Designing a nanobody against an Alteromonas HPF/RaiA family protein

The chemical problem at this site was to cover charged and oily groups with a single binding surface. The target, an HPF/RaiA family ribosome-associated protein from Alteromonas, presented helices and adjoining strands and loops on which acids and bases lay close to aromatic rings. Covering a charge costs hydration unless a partner compensates, while covering a ring pays best when the shapes match.

Target sequence: MHIKINSRDFSVTPALGKFIDEKMKFALSRYSQRIRVAELTLKDINGPRGGIDKQCTIKMKLNQFKTLVVEDTSEDAYESITACCQRAKRRIERHFNRARSQSRRPSHAQI

Starting nanobody: DVQLQASGGGSVQAGGSLRLSCVASQNISSFTIMGWYRQVPGSQRERVALIIDNMRLYAGSVEGRFTISRDNAKNSIYLQMNNLKPEDSAVYYCRATSDNRYWGQGTQVTVSS

Computed backbone of the complex, before any changes:
Amino acid sequence: MHIKINSRDFSVTPALGKFIDEKMKFALSRYSQRIRVAELTLKDINGPRGGIDKQCTIKMKLNQFKTLVVEDTSEDAYESITACCQRAKRRIERHFNRARSQSRRPSHAQI
Amino acid sequence: DVQLQASGGGSVQAGGSLRLSCVASQNISSFTIMGWYRQVPGSQRERVALIIDNMRLYAGSVEGRFTISRDNAKNSIYLQMNNLKPEDSAVYYCRATSDNRYWGQGTQVTVSS
């Protein structure tokens, strides 16, 4: 699994980059052989009034042509990254559990 | 739902100290993120200090002066603020995150020259 980090409209400090790498590995390492690229993008959604404006998007490019996408937005980049990684973990787990169920459907249908 | 009660704000001269407290209505061990934000009128809320799992993160402007801590038995987190500066004047908000995100009401901190 290759991890890519992108940002728009604000910079990723070394501390933030290390945090992202650690959180993504913790969330996705169980599926590392099934994920070709895990790409995290941080975006400051222009919110001059303040509030929820740090958007984290994780794209999980699987083997073959499937891409899973999750997103979370918060007032702080560390919060949006943390929540987005949790969403990514749940999303990839559901995908492979559903795919495993579909792959086993002939077996379950044989009863 | 979850209630967060922040306290300990007040007025202090520069160089002084304050200790903020935040009490949660449920076990704080259930939150993945707890911490403190602050806001000056007309600006966005900014991160001051967070506890994320076993990590403590501080804004650069407060590192070395502020210490965040938690007490699971009292369902509380604290912010010890030392060597306060006029720039630290703000409303301080307690924050907790699990599957949902919660804010406490603010507590005013005013640091005079």

All structures were modeled, and every effect on binding is an estimate that no experiment has tested. Residues are numbered sequentially along each chain, without an antibody numbering scheme. Each step introduced mutations into the best nanobody so far, called the baseline, and was compared with it.

Step 1. Arg95→Asp, in CDR3, gave a large predicted loss. The arginine had formed salt bridges with the target's Glu75 and Glu79 and lain against Glu79, whereas the variant could not be placed with confidence. Reversing the charge presumably replaced attraction to these acids with repulsion.

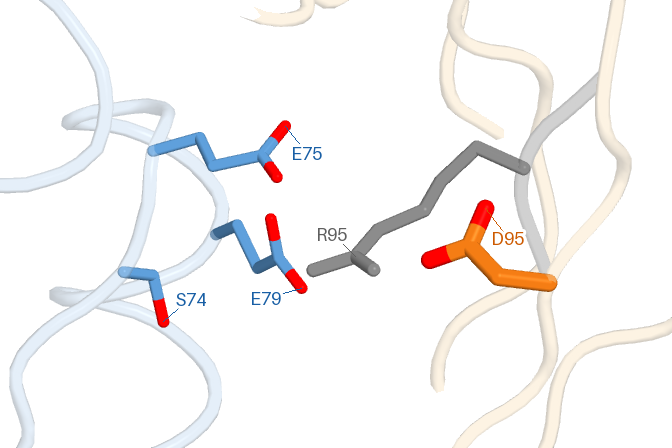
Arg95→Asp beside target Ser74, Glu75 and Glu79, with the old side chain gray, the new one orange and target residues blue. Only one of the repeated predictions is pictured each time, with dashes for its possible hydrogen bonds; only those that persist from model to model count as bonds in the text.

Step 2. Thr32→Phe in CDR1 and Ser98→Ile in CDR3 together left the prediction about level. Both original residues had only grazed the target's Gln86. Phe32 now rested against it, Ile98 made no persistent contact, and the binder's Arg101 gained a salt bridge to target Glu79. These additions brought no net advantage, so the baseline stood.

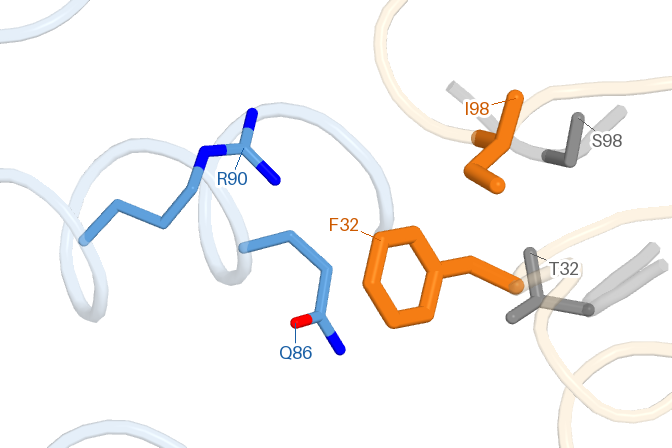
Thr32→Phe and Ser98→Ile with target Gln86 and Arg90.

Step 3. Ile33→His, in CDR1, produced a predicted loss. Isoleucine had fitted against the target's Glu79 and Thr82, and with histidine no reliable binding arrangement emerged. A flat, polar ring may have been a poor substitute for a compact aliphatic group on this helix.

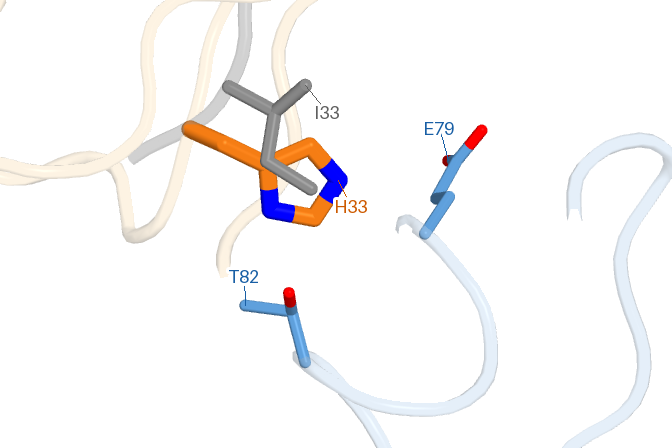
Ile33→His with target Glu79 and Thr82.

Step 4. Combining Ile52→Gln in CDR2 with Arg95→Val in CDR3 led to a large predicted loss, and the complex became uncertain. The pair put a polar amide where isoleucine had covered target Phe19 and Thr82, and removed the charge facing Glu75 and Glu79. Either could have been costly, and their shares could not be separated.

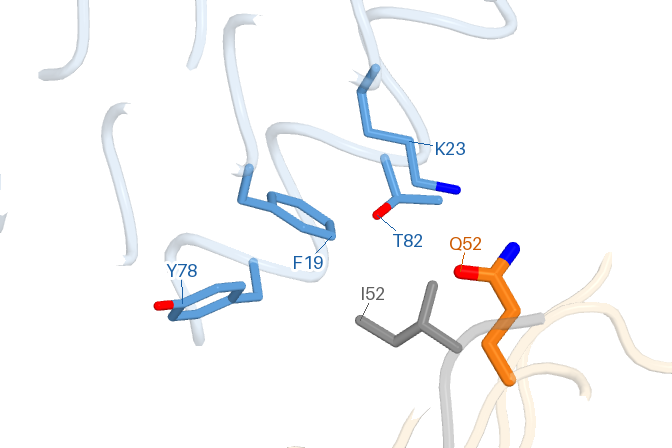
Ile52→Gln, overlaid on the earlier design's pose, with target Phe19, Lys23, Tyr78 and Thr82.

Step 5. With Arg101→Glu, in CDR3, the predicted loss was large. Arg101 had paired with the target's Asp72, and the variant found no convincing placement. As at position 95, a carboxylate was probably unwelcome so near the target's own acids.

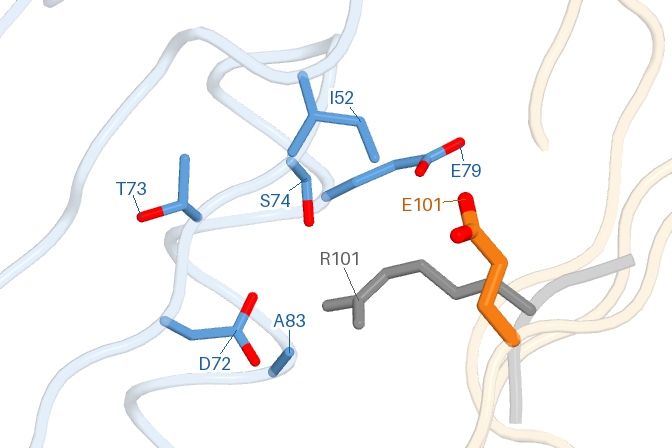
Arg101→Glu with target Ile52, Asp72, Thr73, Ser74, Glu79 and Ala83.

Step 6. Ile33→Leu made essentially no predicted difference. Leucine kept the packing against target Glu79 and Thr82, suggesting that a similar aliphatic volume sufficed despite different branching. Elsewhere, the binder's Arg101 gained a hydrogen bond to the backbone of target Thr73, while Arg95 gave up its salt bridge to Glu75. Isoleucine was retained.

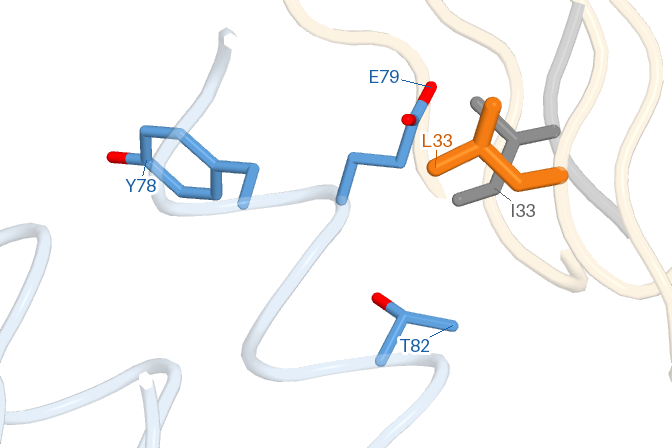
Ile33→Leu with target Tyr78, Glu79 and Thr82.

Step 7. Arg101→Phe brought a large predicted loss. No dependable complex replaced the one in which arginine had reached target Asp72. Since phenylalanine is uncharged, repulsion could not explain both substitutions here. More likely the position needed the positive charge or hydrogen-bond donors of arginine.

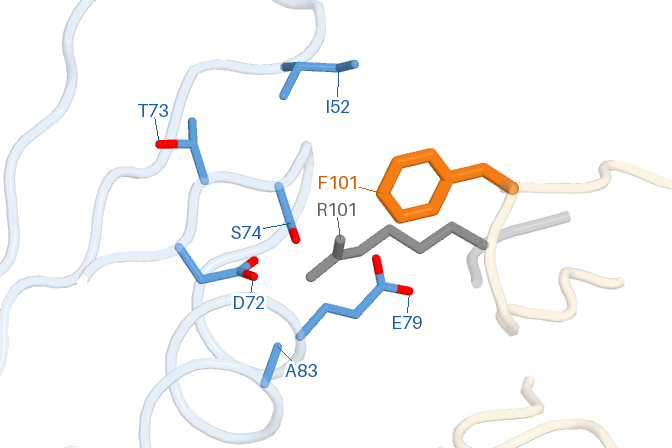
Arg101→Phe with target Ile52, Asp72, Thr73, Ser74, Glu79 and Ala83.

Step 8. Arg95→Asn also came out as a large predicted loss, with the binder's position unresolved. Asparagine can donate hydrogen bonds, but it is short and neutral and could not reproduce the salt bridges to target Glu75 and Glu79. Together with step 1, this implied that arginine's charge and reach mattered, beyond simply avoiding an acid.

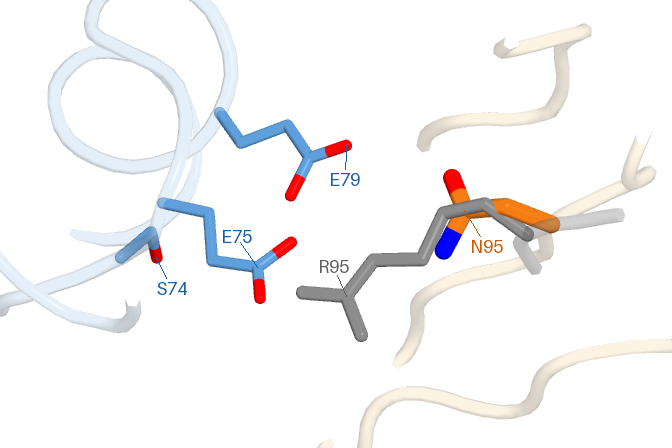
Arg95→Asn with target Ser74, Glu75 and Glu79.

Step 9. Ile52→Tyr resulted in a predicted loss. The binder's isoleucine had nestled against target Phe19 and Thr82, while the tyrosine variant lacked a trustworthy pose. An aromatic partner for Phe19 is chemically reasonable, but this space may have suited a smaller, wholly nonpolar side chain, which would also fit step 4.

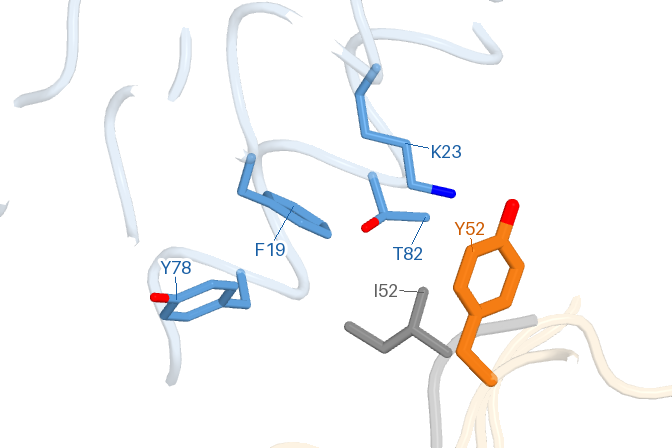
Ile52→Tyr, overlaid on the earlier design's pose, with target Phe19, Lys23, Tyr78 and Thr82.

Step 10. Ile33→Arg with Thr97→His, in CDR3, scarcely altered the predicted outcome, although the binder shifted. Arg33 traded isoleucine's packing for salt bridges to target Asp72 and Glu79 and a hydrogen bond to Ser74, but approached the like-charged Arg87. His97 did not maintain threonine's hydrogen bond to Glu79. The binder's Leu50, Ile52 and Asp53 settled against target Glu79, Ala83 and Gln86, respectively. In exchange, Ile52 left target Phe19, Asp53 lost its salt bridge to Lys23, and Arg47 stopped packing against Asp76. The gains and sacrifices apparently balanced, and neither mutation was kept.

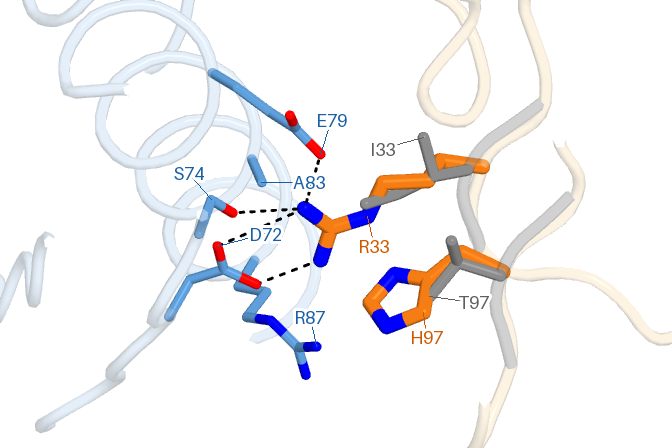
Ile33→Arg and Thr97→His, with the old binder overlaid on the new pose, beside target Asp72, Ser74, Glu79, Ala83 and Arg87.

Step 11. Leu57→Pro in CDR2 with Asn100→Thr in CDR3 gave a large predicted gain. Proline lay against the target's Tyr78, as leucine had, and neither residue at position 100 held a steady contact. The binder's Arg101 acquired a hydrogen bond to the backbone of target Thr73, but that had also appeared in step 6 without net benefit. The contacts therefore did not explain the gain. Proline might have stiffened the backbone or sat better on the aromatic ring, but neither mutation was tested alone. Both entered the baseline.

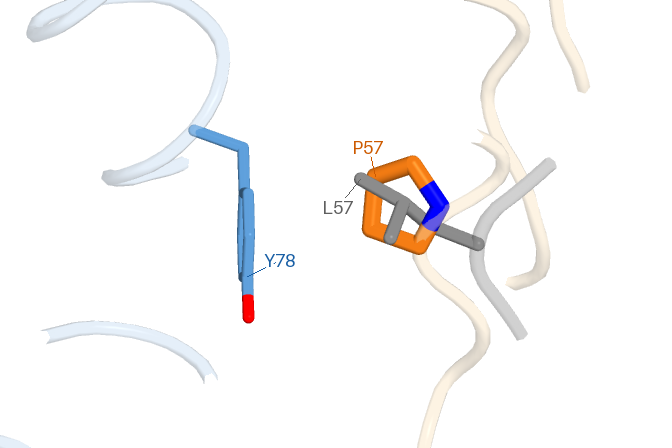
Leu57→Pro with target Tyr78.

Step 12. Met55→Phe, in CDR2, yielded a predicted gain and was carried forward. In the baseline, methionine had touched the target's Phe19 and Lys23, whereas phenylalanine lay against Phe19 and Glu22. A broad, rigid ring plausibly covered Phe19 better than a flexible chain and gave up less freedom in doing so.

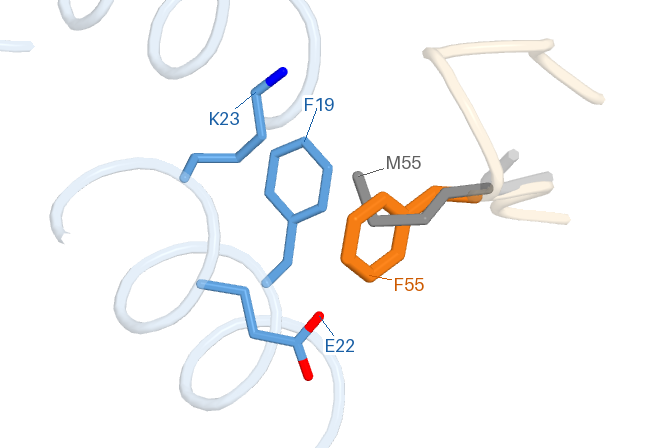
Met55→Phe with target Phe19, Glu22 and Lys23.

Step 13. Ile33→Tyr caused a large predicted loss. Tyrosine preserved the packing on target Glu79 and Thr82 and added a hydrogen bond to Glu79, with which the binder's Arg101 also formed a salt bridge. However, Thr97 lost its own hydrogen bond to that glutamate. The ring may have disturbed the arrangement around Glu79, and like histidine it fared worse than the aliphatic residues.

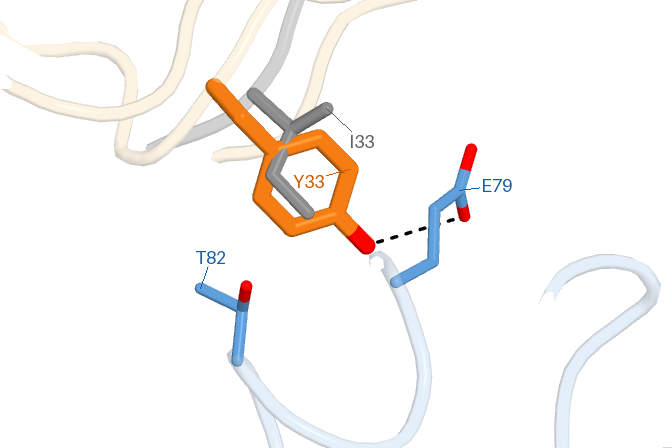
Ile33→Tyr with target Glu79 and Thr82.

Step 14. Ile33→Tyr paired with Ser98→Val amounted to a predicted loss. Tyr33 again packed on target Glu79 and Thr82 and hydrogen-bonded to Glu79, which gained Arg101 as a partner and lost Thr97. Neither serine nor valine at position 98 engaged the target consistently, so the contacts did not show why the loss was milder than with tyrosine alone.

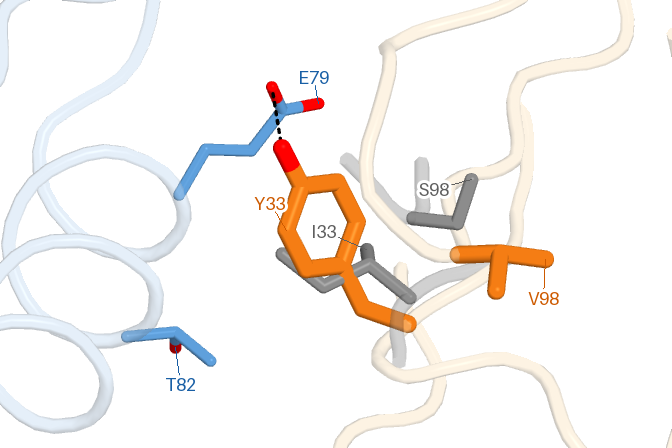
Ile33→Tyr and Ser98→Val with target Glu79 and Thr82.

Step 15. Thr100→Arg left predicted binding much as it was, and threonine stayed. Neither side chain made a lasting contact with the target. An extra positive charge seemed to offer little without an acidic partner to engage.

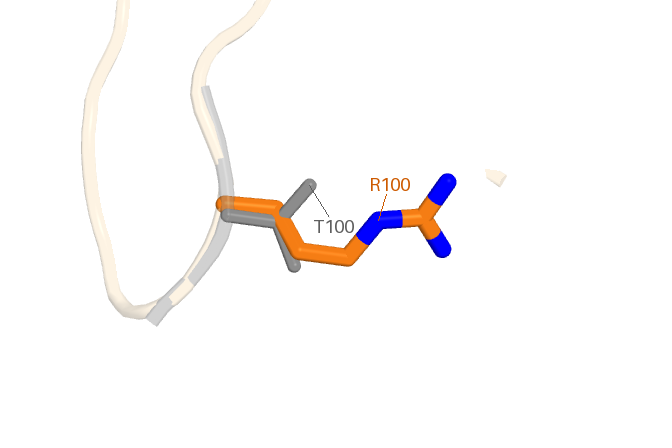
Thr100→Arg, with no target residue close enough to be drawn.

Step 16. Ser98→Val on its own registered a predicted loss. Position 98 remained without a stable contact, yet the binder's Thr97 lost its hydrogen bond to target Glu79 and Leu50 came to rest against that glutamate. The effect was probably indirect, perhaps through a change in the shape of CDR3. Isoleucine had been tolerated here in step 2, though with a second mutation and an earlier baseline.

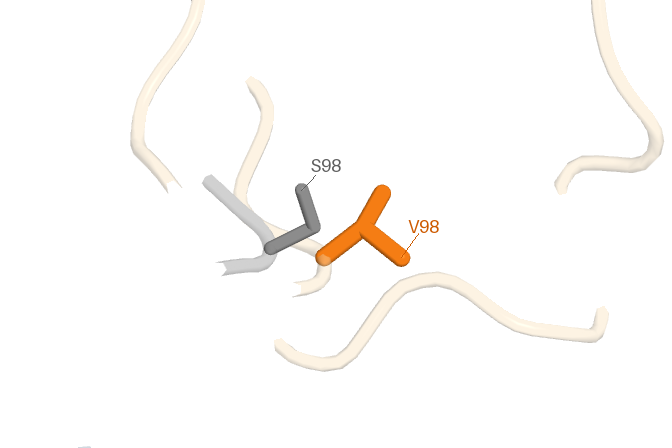
Ser98→Val, with no target residue close enough to be drawn.

Step 17. Ile33→Tyr together with Thr100→Arg incurred a large predicted loss. Tyr33 made the same contacts as before, and Arg100 found no regular partner. Arg101 bonded to target Ser74 and Glu79, but the link from Thr97 to Glu79 again disappeared. Given the single mutations in steps 13 and 15, tyrosine was the likely cause.

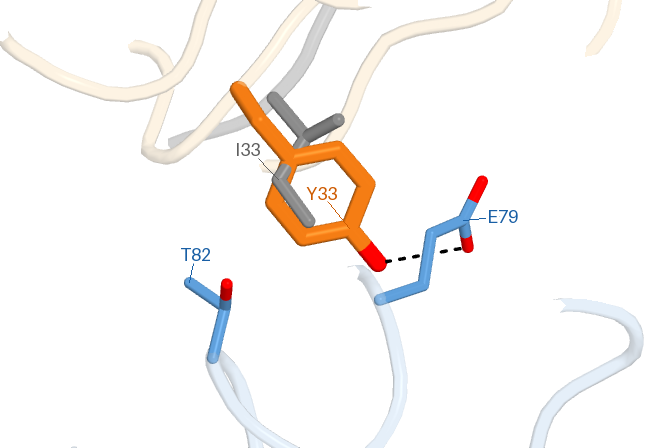
Ile33→Tyr with target Glu79 and Thr82.

Step 18. For Leu50→Arg in CDR2 with Arg95→Tyr, the result was a large predicted loss and no well-defined complex. Leu50 had only brushed target Asp76, Tyr78 and Glu79. An arginine near those acids did not make up for removing the one that bridged Glu75 and Glu79, although its own effect remained unknown.

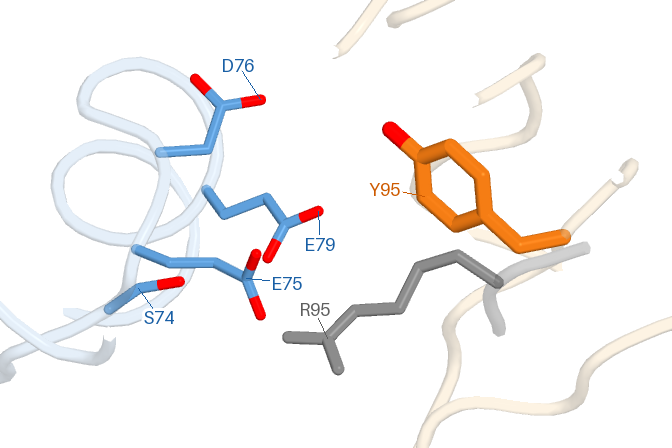
Arg95→Tyr with target Ser74, Glu75, Asp76 and Glu79.

Step 19. Thr32→Leu was roughly neutral in the prediction and was not adopted. Threonine had skimmed target Thr82 and Gln86, while leucine packed against Gln86. Salt bridges also formed from the binder's Asp99 to target Arg90 and from Arg101 to Glu79. As in step 2, added contact at this edge did not translate into an advantage.

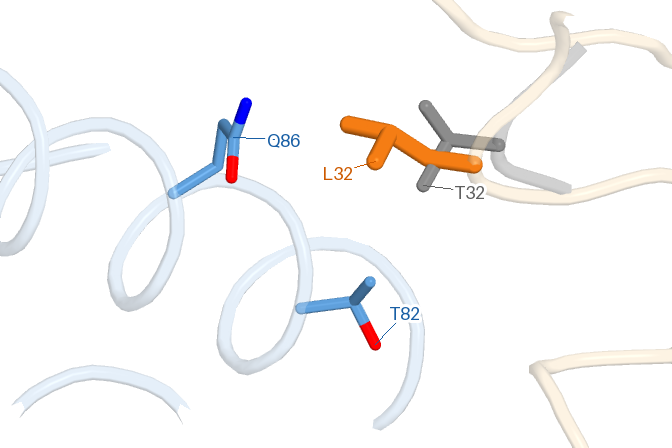
Thr32→Leu with target Thr82 and Gln86.

The best design overall came from step 12 and carried Met55→Phe, Leu57→Pro and Asn100→Thr. It showed a large predicted gain over the start, with a confidently modeled interface.

Final nanobody: DVQLQASGGGSVQAGGSLRLSCVASQNISSFTIMGWYRQVPGSQRERVALIIDNFRPYAGSVEGRFTISRDNAKNSIYLQMNNLKPEDSAVYYCRATSDTRYWGQGTQVTVSS

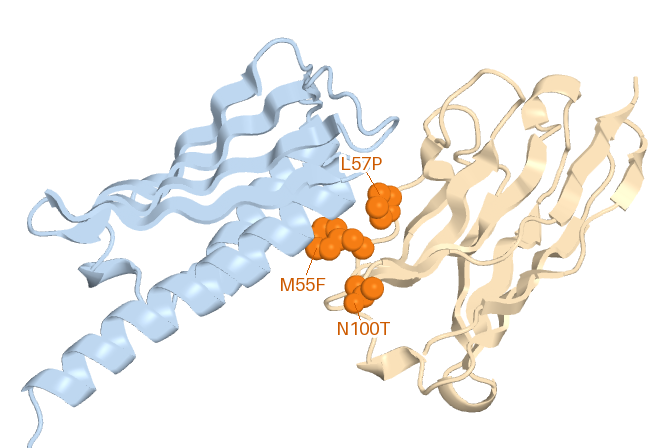
The final complex, with the target pale blue, the binder pale orange and the side chains that differ from the start as orange spheres.

On the target's acidic patch, the predictions favored arginine at binder positions 95 and 101. Arg95 paired with Glu75 and Glu79, while Arg101 ended up against the target's Ile52 and the backbone of Thr73. Thr97 and framework Tyr37 hydrogen-bonded to Glu79, framework Arg47 paired with Asp76, and the binder's Asp53 met Lys23, although none of these was mutated in isolation.

For packing, the predictions favored isoleucine or leucine at position 33 against target Glu79 and Thr82, isoleucine at 52 against Phe19 and Tyr78, and phenylalanine at 55 over Phe19. Proline at 57, against Tyr78, was supported only in combination with Thr100.

The predictions argued against acidic or neutral replacements for either CDR3 arginine, histidine or tyrosine at 33, tyrosine at 52, and valine at 98. Extra bulk at 32 or charge at 100 offered no computed benefit, and new contacts around Glu79 were no advantage in variants that lost its hydrogen bond from Thr97.